An antibody Fv against a helix-turn-helix domain protein

Our starting design was an antibody Fv, modelled against the strands, loops and a helical patch of a helix-turn-helix domain protein.

Starting design: VH: QVQLQQSGPRLVRPSQTLSLTCAISGDSISNSRVAWSWIRQSPSRGLEWLGRTLFLLEAVDDYAVSVKSRITVNPDTSRNQFTLQLNSVTPEDTALYYCARAGSSGGRTPHYFDYWGQGTLVTVSS VL: QSALTQPASVSGSPGQSITISCTGTSSDIGGYDRVSWYQQHPDKAPKVLLYEVSKRPSGVSSRFSGSKSGNTASLTISGLQAEDQADYHCSSLDLFGPSVFGGGTKLTVL

Target: MPALPGYYTVAEAAERLGYASPSTIKNGCQAGKIPAYKVAKTWLIPEDWVLQQEKETPKGQGNRGGERKM

Structure prediction before any mutation:
């Protein structure tokens, strides 16, 4: 579970979604493809987004691209 | 128990700033599980979500694209209230304005409006 | 991204069941189970009837039920009563938006 209820950090989201590196998630936040809030120097990603992305990923699949439905 | 009490002028001239205040009792403006929102209603556009403030380690905001260049929503923790400022108004901003709390459950993203203010009809006219 | 579509009006007789639809896209209704419904009587603020598609807050009659299929959510009112005559609004989470409303439905009880 993320440290802030309802939100994931970039590292937490990358781990939950099976990315090898947080950079794909971070780049998606910076590009506006992930609906995240920049608070201080930290991206906070809504849990609803992370869980929906997890549902769209077949079990056992490795990294996924950062691009999602918009 | 939660109540939202609105205040502010009901007549605003074109090009001026519309300012409304929503005072909160029975909850705290800094409650991180909810968002504090402004919604307006007109016969031509129905209910229209305008923006919100919420606390994620610090106050952050979200604004509807249609008003993003003109809107500010500010929390005031010392008075347990939040404000709407909408700049450069035109007669098309004439509407019934509501403040509302958006709650969350399980999913943690505030998404349903469980408490509403009484509404303030703001007329933009010369 | 886009407003949710509701019928402008529906009508029914006392005792009947009626259904009001709310259609969006995969980025809002289709993407999340975060749909809510509001009842609004004349000159009153909206009051939440349902959230998370089908959950009822305390004090809301079980005559109000909700469901979702694909990009369309539905509010069903069973055992229609005169006091159900009101406007009904749907809303959905849209994480980029982050909330969108439907255009509203006027229910007339004949």
């Amino acid at each position: 579970m993320p440290a802030l209820p309802g939100y994931y950090t970039v590292a937490e989201a990358a781990e939950r979604l099976g990315y090898a590196s947080p950079s794909t998630i971070k780049n998606g936040c910076q590009a506006g493809k992930i609906p995240a809030y920049k608070v201080a120097k930290t991206w906070l990603i809504p849990e609803d987004w992370v869980l929906q992305q997890e549902k769209e990923t077949p079990k056992g699949q490795g990294n996924r691209g950062g691009e999602r439905k918009m | 128990q939660v109540q939202l009490q609105q205040s502010g002028p009901r007549l605003v001239r074109p090009s001026q700033t519309l300012s409304l205040t929503c005072a909160i009792s029975g909850d705290s403006i800094s409650n991180s599980r909810v968002a504090w929102s402004w919604i307006r209603q007109s016969p031509s556009r129905g209910l229209e979500w305008l923006g919100r403030t919420l606390f994620l380690l610090e106050a952050v905001d979200d604004y509807a694209v249609s008003v993003k260049s003109r809107i500010t929503v500010n929390p005031d923790t010392s008075r347990n209230q939040f404000t709407l400022q909408l700049n450069s108004v035109t007669p098309e901003d004439t509407a019934l304005y509501y403040c509302a709390r958006a709650g969350s459950s399980g999913g943690r993203t505030p998404h349903y409006f469980d408490y509403w203010g009484q509404g303030t009809l703001v007329t933009v006219s010369s | 991204q886009s407003a949710l579509t509701q019928p402008a009006s529906v009508s029914g007789s006392p005792g009947q069941s009626i259904t009001i639809s709310c259609t969006g896209t995969s980025s809002d209704i289709g993407g999340y189970d975060r749909v809510s419904w509001y009842q609004q009587h004349p000159d009153k603020a909206p009051k939440v009837l349902l959230y998370e598609v089908s959950k009822r807050p305390s004090g809301v009659s079980s005559r109000f039920s909700g469901s979702k299929s694909g990009n369309t959510a539905s509010l069903t009112i069973s055992g229609l009563q005169a006091e159900d005559q009101a406007d009904y609004h749907c809303s959905s989470l849209d994480l980029f938006g982050p909330s969108v409303f439907g255009g509203g439905t006027k229910l007339t009880v004949l």

Every structure and binding change here was computed, and none was observed experimentally. Numbering runs sequentially along each chain, without an antibody scheme. Binder residues carry a VH or VL label, and all others are the target's.

In CDR-H2, VH Leu56 and VH Leu57 covered a hydrophobic patch formed by the target's Leu4, Tyr7, Tyr37 and Val39, while VH Arg52 hydrogen-bonded to Tyr37. CDR-H3 and CDR-L1 met at the target's Asp48, and CDR-L3 lay over the loop around Pro35. Each mutant was made from, and compared with, the best design so far, which I will call the template.

1. VL S26Y was predicted to bind worse. The serine, in CDR-L1, had no lasting contact with the target, whereas the tyrosine reached Gln52 and Glu56 with hydrogen bonds. Elsewhere VH Leu56 picked up Leu44, but Asp48 lost both its hydrogen bond from VH Thr109 and its contact with VL Leu93. New bonds at the rim may not have repaid that disturbance nearer the centre.

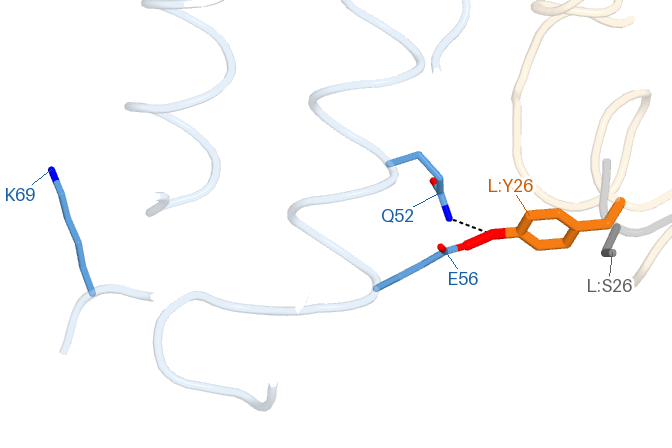
VL S26Y is shown near target Gln52, Glu56 and Lys69, with the old side chain gray, the new one orange and the target's residues blue. Each close-up shows one of several predicted models, with close polar atoms joined by dashes; a bond that most other predictions lack is treated as absent in the text.

2. VH T109G ranked far worse. This CDR-H3 threonine had hydrogen-bonded to Asp48, and with glycine there the Fv could not be placed reliably on the target. Glycine frees the backbone as well as removing the side chain, so the loop may have become too flexible.

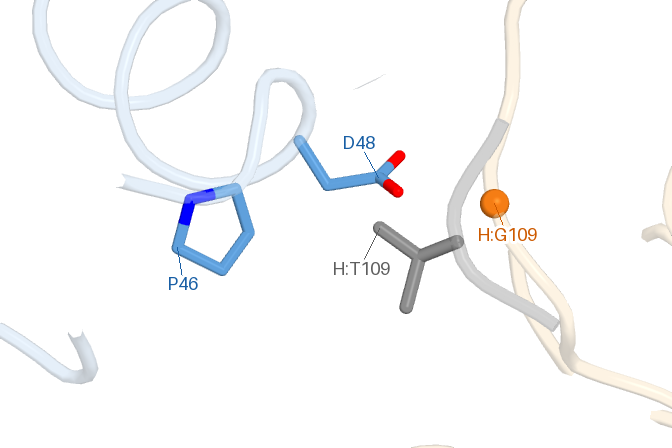
VH T109G is laid onto the template's pose, beside target Pro46 and Asp48.

3. The calculation disfavored VL Y32F. In CDR-L1, the phenylalanine rested against Asp48 and Gln52 just as the tyrosine had, but VL Leu95 drew away from Pro35, Pro46 and Asp48. The ring's own contacts did not explain the result, and the cost may have arisen in neighbouring CDR-L3.

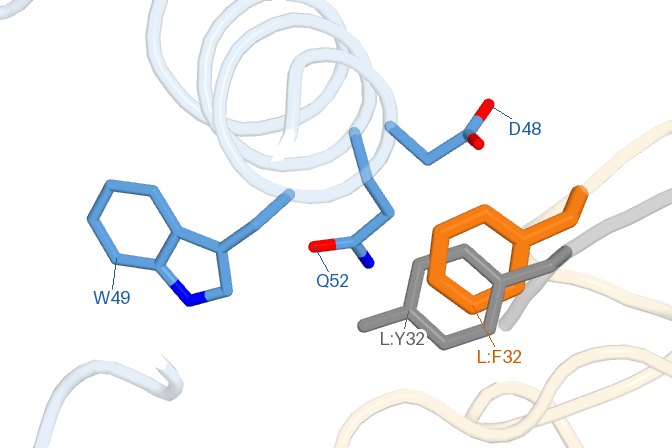
VL Y32F appears with target Asp48, Trp49 and Gln52.

4. VH G107S and VH T109P, made together, came out ahead in the prediction. In CDR-H3, the glycine had only grazed Glu47 and Asp48; the serine settled against both and formed a backbone-to-backbone hydrogen bond with Asp48. The proline gave up the threonine's bond to Asp48 and leaned on Pro46. Farther off, VH Arg33 bonded to the backbone of Pro5 and VH Leu56 gained Val39 and Leu44, while VH Leu57 left Leu4, and Tyr37 lost its VH Val60 contact and VH Asp62 hydrogen bond. Both mutations restrict the backbone and plausibly steadied the loop, though neither was tested alone. This mutant became the template.

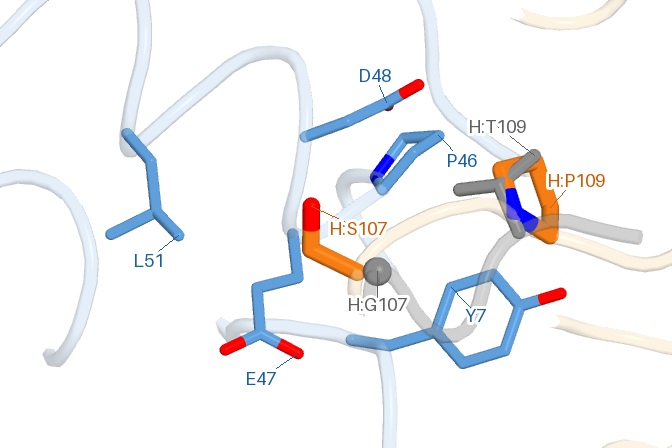
VH G107S and VH T109P are drawn among target Tyr7, Pro46, Glu47, Asp48 and Leu51.

5. VL L95T was computed to be favorable and was carried forward. In this template the CDR-L3 leucine contacted only Pro35, and threonine kept that contact. VH Val60 returned to Tyr37, while VH Leu56 let go of Val39. A smaller, more polar residue may have done the same job with less exposed hydrophobic surface, although the contacts offered no clear cause.

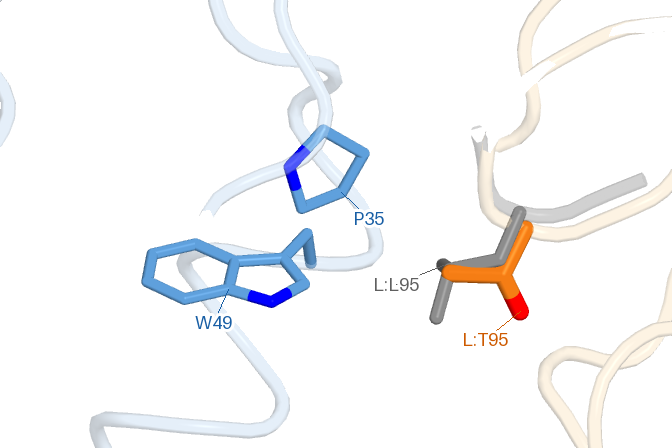
VL L95T is shown beside target Pro35 and Trp49.

6. With VL F96Q, predicted binding was much worse. The CDR-L3 phenylalanine had lain against Lys33 and Pro35, whereas glutamine merely brushed Gly32 and Pro35. An aromatic face suits a proline ring and the hydrocarbon stem of a lysine, and a flexible amide was probably a poor substitute.

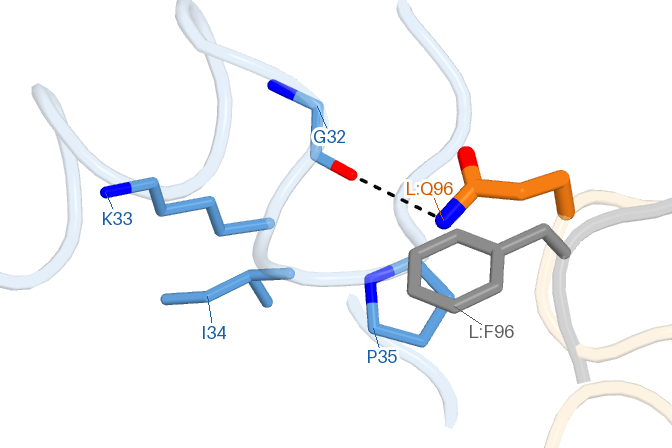
VL F96Q appears alongside target Gly32, Lys33, Ile34 and Pro35.

7. VL R34F was strongly disfavored by the calculation. The arginine, in CDR-L1, had formed a salt bridge with Asp48, and the mutant yielded no trustworthy binding geometry. Phenylalanine offers bulk without charge or hydrogen-bond donors, so it likely deprived the carboxylate of an important partner.

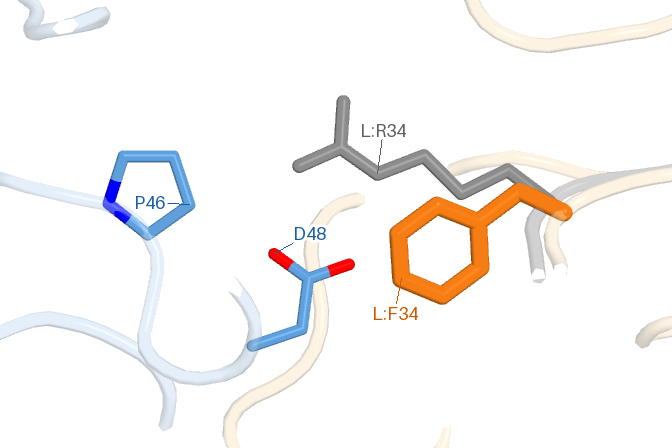
VL R34F is superimposed on the template's pose, with target Pro46 and Asp48.

8. VH L54N fell far behind in the prediction. This CDR-H2 leucine had made only glancing contact with Tyr7 and Tyr37, yet the asparagine mutant's placement was uncertain. Such light contact did not account for so large an effect. Perhaps the leucine supported the loop's shape or sheltered the hydrophobic patch from water.

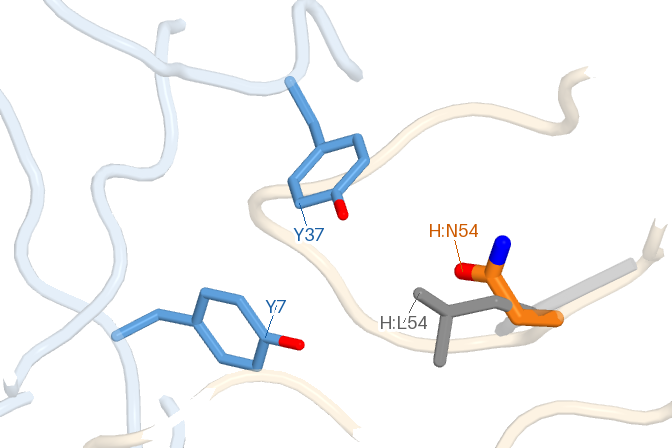
VH L54N is placed on the template's pose, near target Tyr7 and Tyr37.

9. VL Y32L ranked better and joined the template. The tyrosine by now touched Asp48, Trp49 and Gln52, and leucine touched the same residues, so the contacts left the gain unexplained. Evidently neither the ring nor the hydroxyl was required here. A branched side chain may have fitted the helix more comfortably than a flat one, though phenylalanine had been tried in an earlier template.

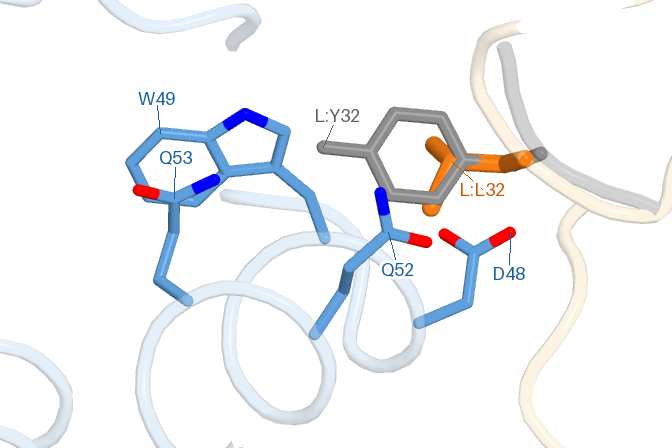
VL Y32L is drawn with target Asp48, Trp49, Gln52 and Gln53.

10. VH L57F was computed to be highly unfavorable. In CDR-H2, the leucine had rested on Val39, and the phenylalanine extended to Leu4 and Leu44 as well. That broader contact did not explain the loss. The ring may have crowded a patch already occupied by VH Leu56, since touching more of a target need not mean fitting it better.

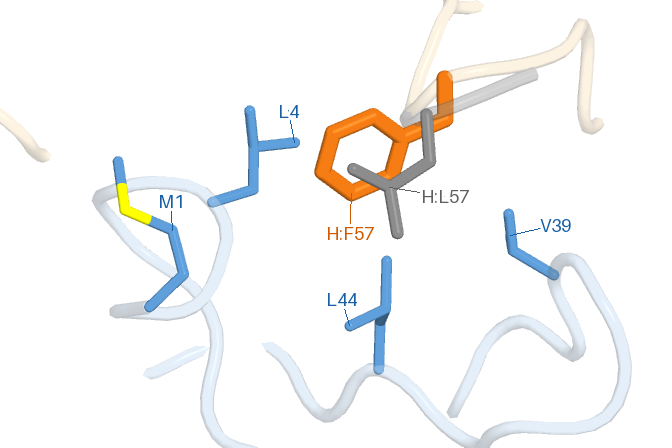
VH L57F is shown among target Met1, Leu4, Val39 and Leu44.

11. The mutant combining VH R108H and VL F96L was predicted to bind far worse. In CDR-H3, histidine kept the arginine's contact with Asp48 and added a hydrogen bond to it. In CDR-L3, leucine held on to Pro35 but exchanged Lys33 and Ile34 for Ala36, Tyr37 and Pro46. Meanwhile VH Pro109 lost Pro46, VL Leu32 lost Trp49, and VH Val60 gained Val39. Less positive charge, the missing phenyl ring, or both could have been responsible.

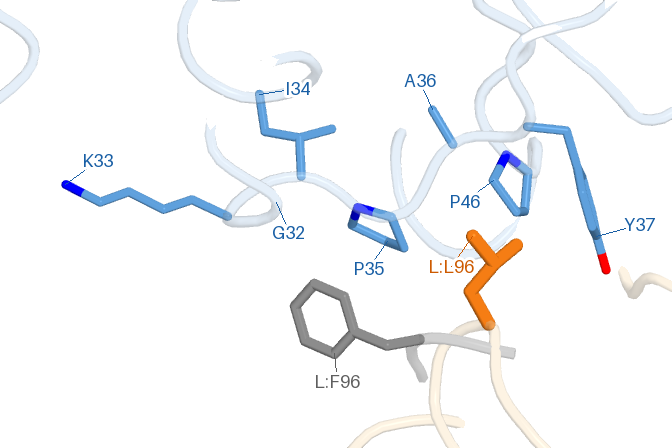
VL F96L appears with target Gly32, Lys33, Ile34, Pro35, Ala36, Tyr37 and Pro46.

12. VH E58V together with VL T95F ranked much worse. The CDR-H2 glutamate had lain along Val39 and Ala40, hydrogen-bonding to the Ala40 backbone, and the threonine had touched Pro35. No dependable complex emerged for the mutant. Valine's side chain cannot hydrogen-bond, and phenylalanine may have been too bulky beside Pro35, but the two effects could not be separated.

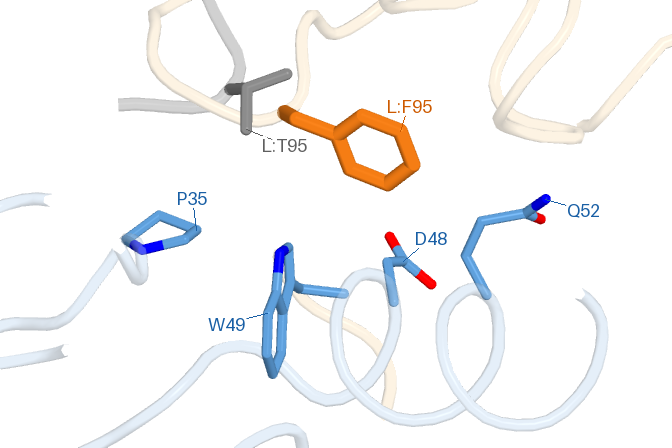
VL T95F is drawn near target Pro35, Asp48, Trp49 and Gln52.

13. The calculation heavily disfavored VH P109L. Leucine retained the proline's contact with Pro46 and added Tyr7 and Asp48. However, VH Ser107 left Glu47, and its backbone hydrogen bond moved from Asp48 to Gly6. VH Glu58 also lost its bond to Ala40, although VH Asp62 re-engaged Tyr37. This suggested that proline had helped hold CDR-H3 in register, consistent with the earlier result for glycine.

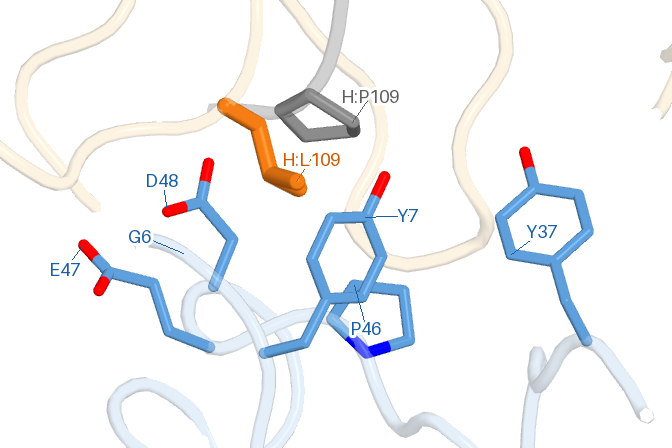
VH P109L is shown with target Gly6, Tyr7, Tyr37, Pro46, Glu47 and Asp48.

14. VL R34N came out far behind in the prediction. Where the template had its salt bridge to Asp48, the mutant could not be positioned with any assurance. Asparagine is polar, but short and neutral. Taken with the phenylalanine result, this pointed to a need for arginine's charge and reach.

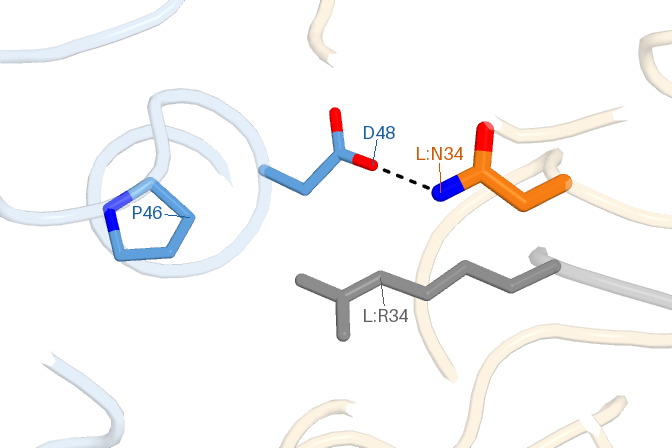
VL R34N appears next to target Pro46 and Asp48.

15. VH R108E was computed to be very unfavorable. The CDR-H3 arginine had sat against Asp48, and the glutamate mutant gave no convincing bound arrangement. A negative charge would probably be repelled by this acidic stretch of the target. The histidine mutant fitted a preference for positive charge too, although it had carried a second mutation.

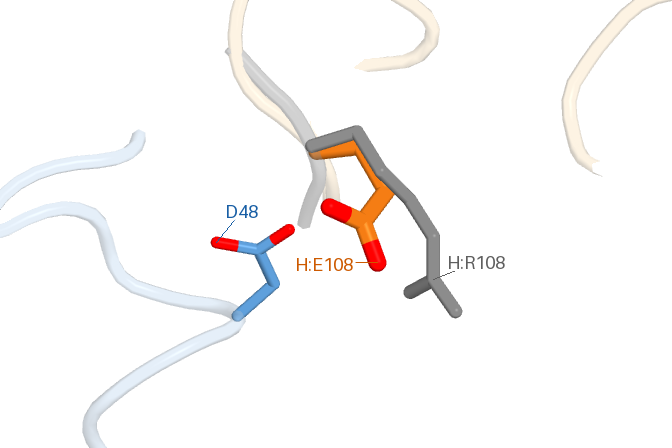
VH R108E is overlaid on the template's pose, beside target Asp48.

The best design overall was mutant 9, carrying VH G107S, VH T109P, VL Y32L and VL L95T. It ranked far better than the starting design, and its interface was predicted with confidence.

Final design: VH: QVQLQQSGPRLVRPSQTLSLTCAISGDSISNSRVAWSWIRQSPSRGLEWLGRTLFLLEAVDDYAVSVKSRITVNPDTSRNQFTLQLNSVTPEDTALYYCARAGSSGSRPPHYFDYWGQGTLVTVSS VL: QSALTQPASVSGSPGQSITISCTGTSSDIGGLDRVSWYQQHPDKAPKVLLYEVSKRPSGVSSRFSGSKSGNTASLTISGLQAEDQADYHCSSLDTFGPSVFGGGTKLTVL

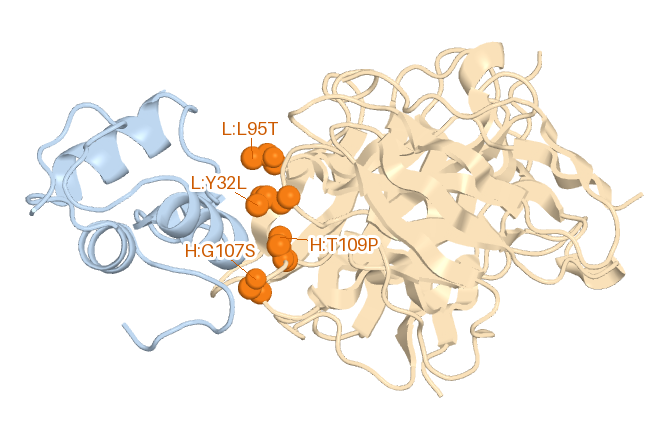
The whole final complex is shown with the target pale blue, the binder pale orange and the side chains that differ from the start as orange spheres.

So what did this target want from a binder? Around its Asp48, the predictions favored positive charge, with VL Arg34 making the salt bridge and VH Arg108 alongside. They also favored VH Ser107 and VH Pro109 as a pair, the first bonding to the Asp48 backbone and the second resting on Pro46. On the adjoining helix surface, leucine was preferred at VL position 32. Around Pro35, the favored combination was an aromatic VL Phe96 beside a small VL Thr95. Over the Tyr37 and Val39 patch, it was leucines at VH positions 54, 56 and 57, flanked by hydrogen bonds from VH Arg52 and VH Glu58.

The predictions argued against removing or reversing the charges near Asp48, against glycine or leucine at VH position 109, and against polar amides at VH position 54 or VL position 96. They also disfavored aromatic rings at VH position 57 and VL position 26, even though both reached more of the target.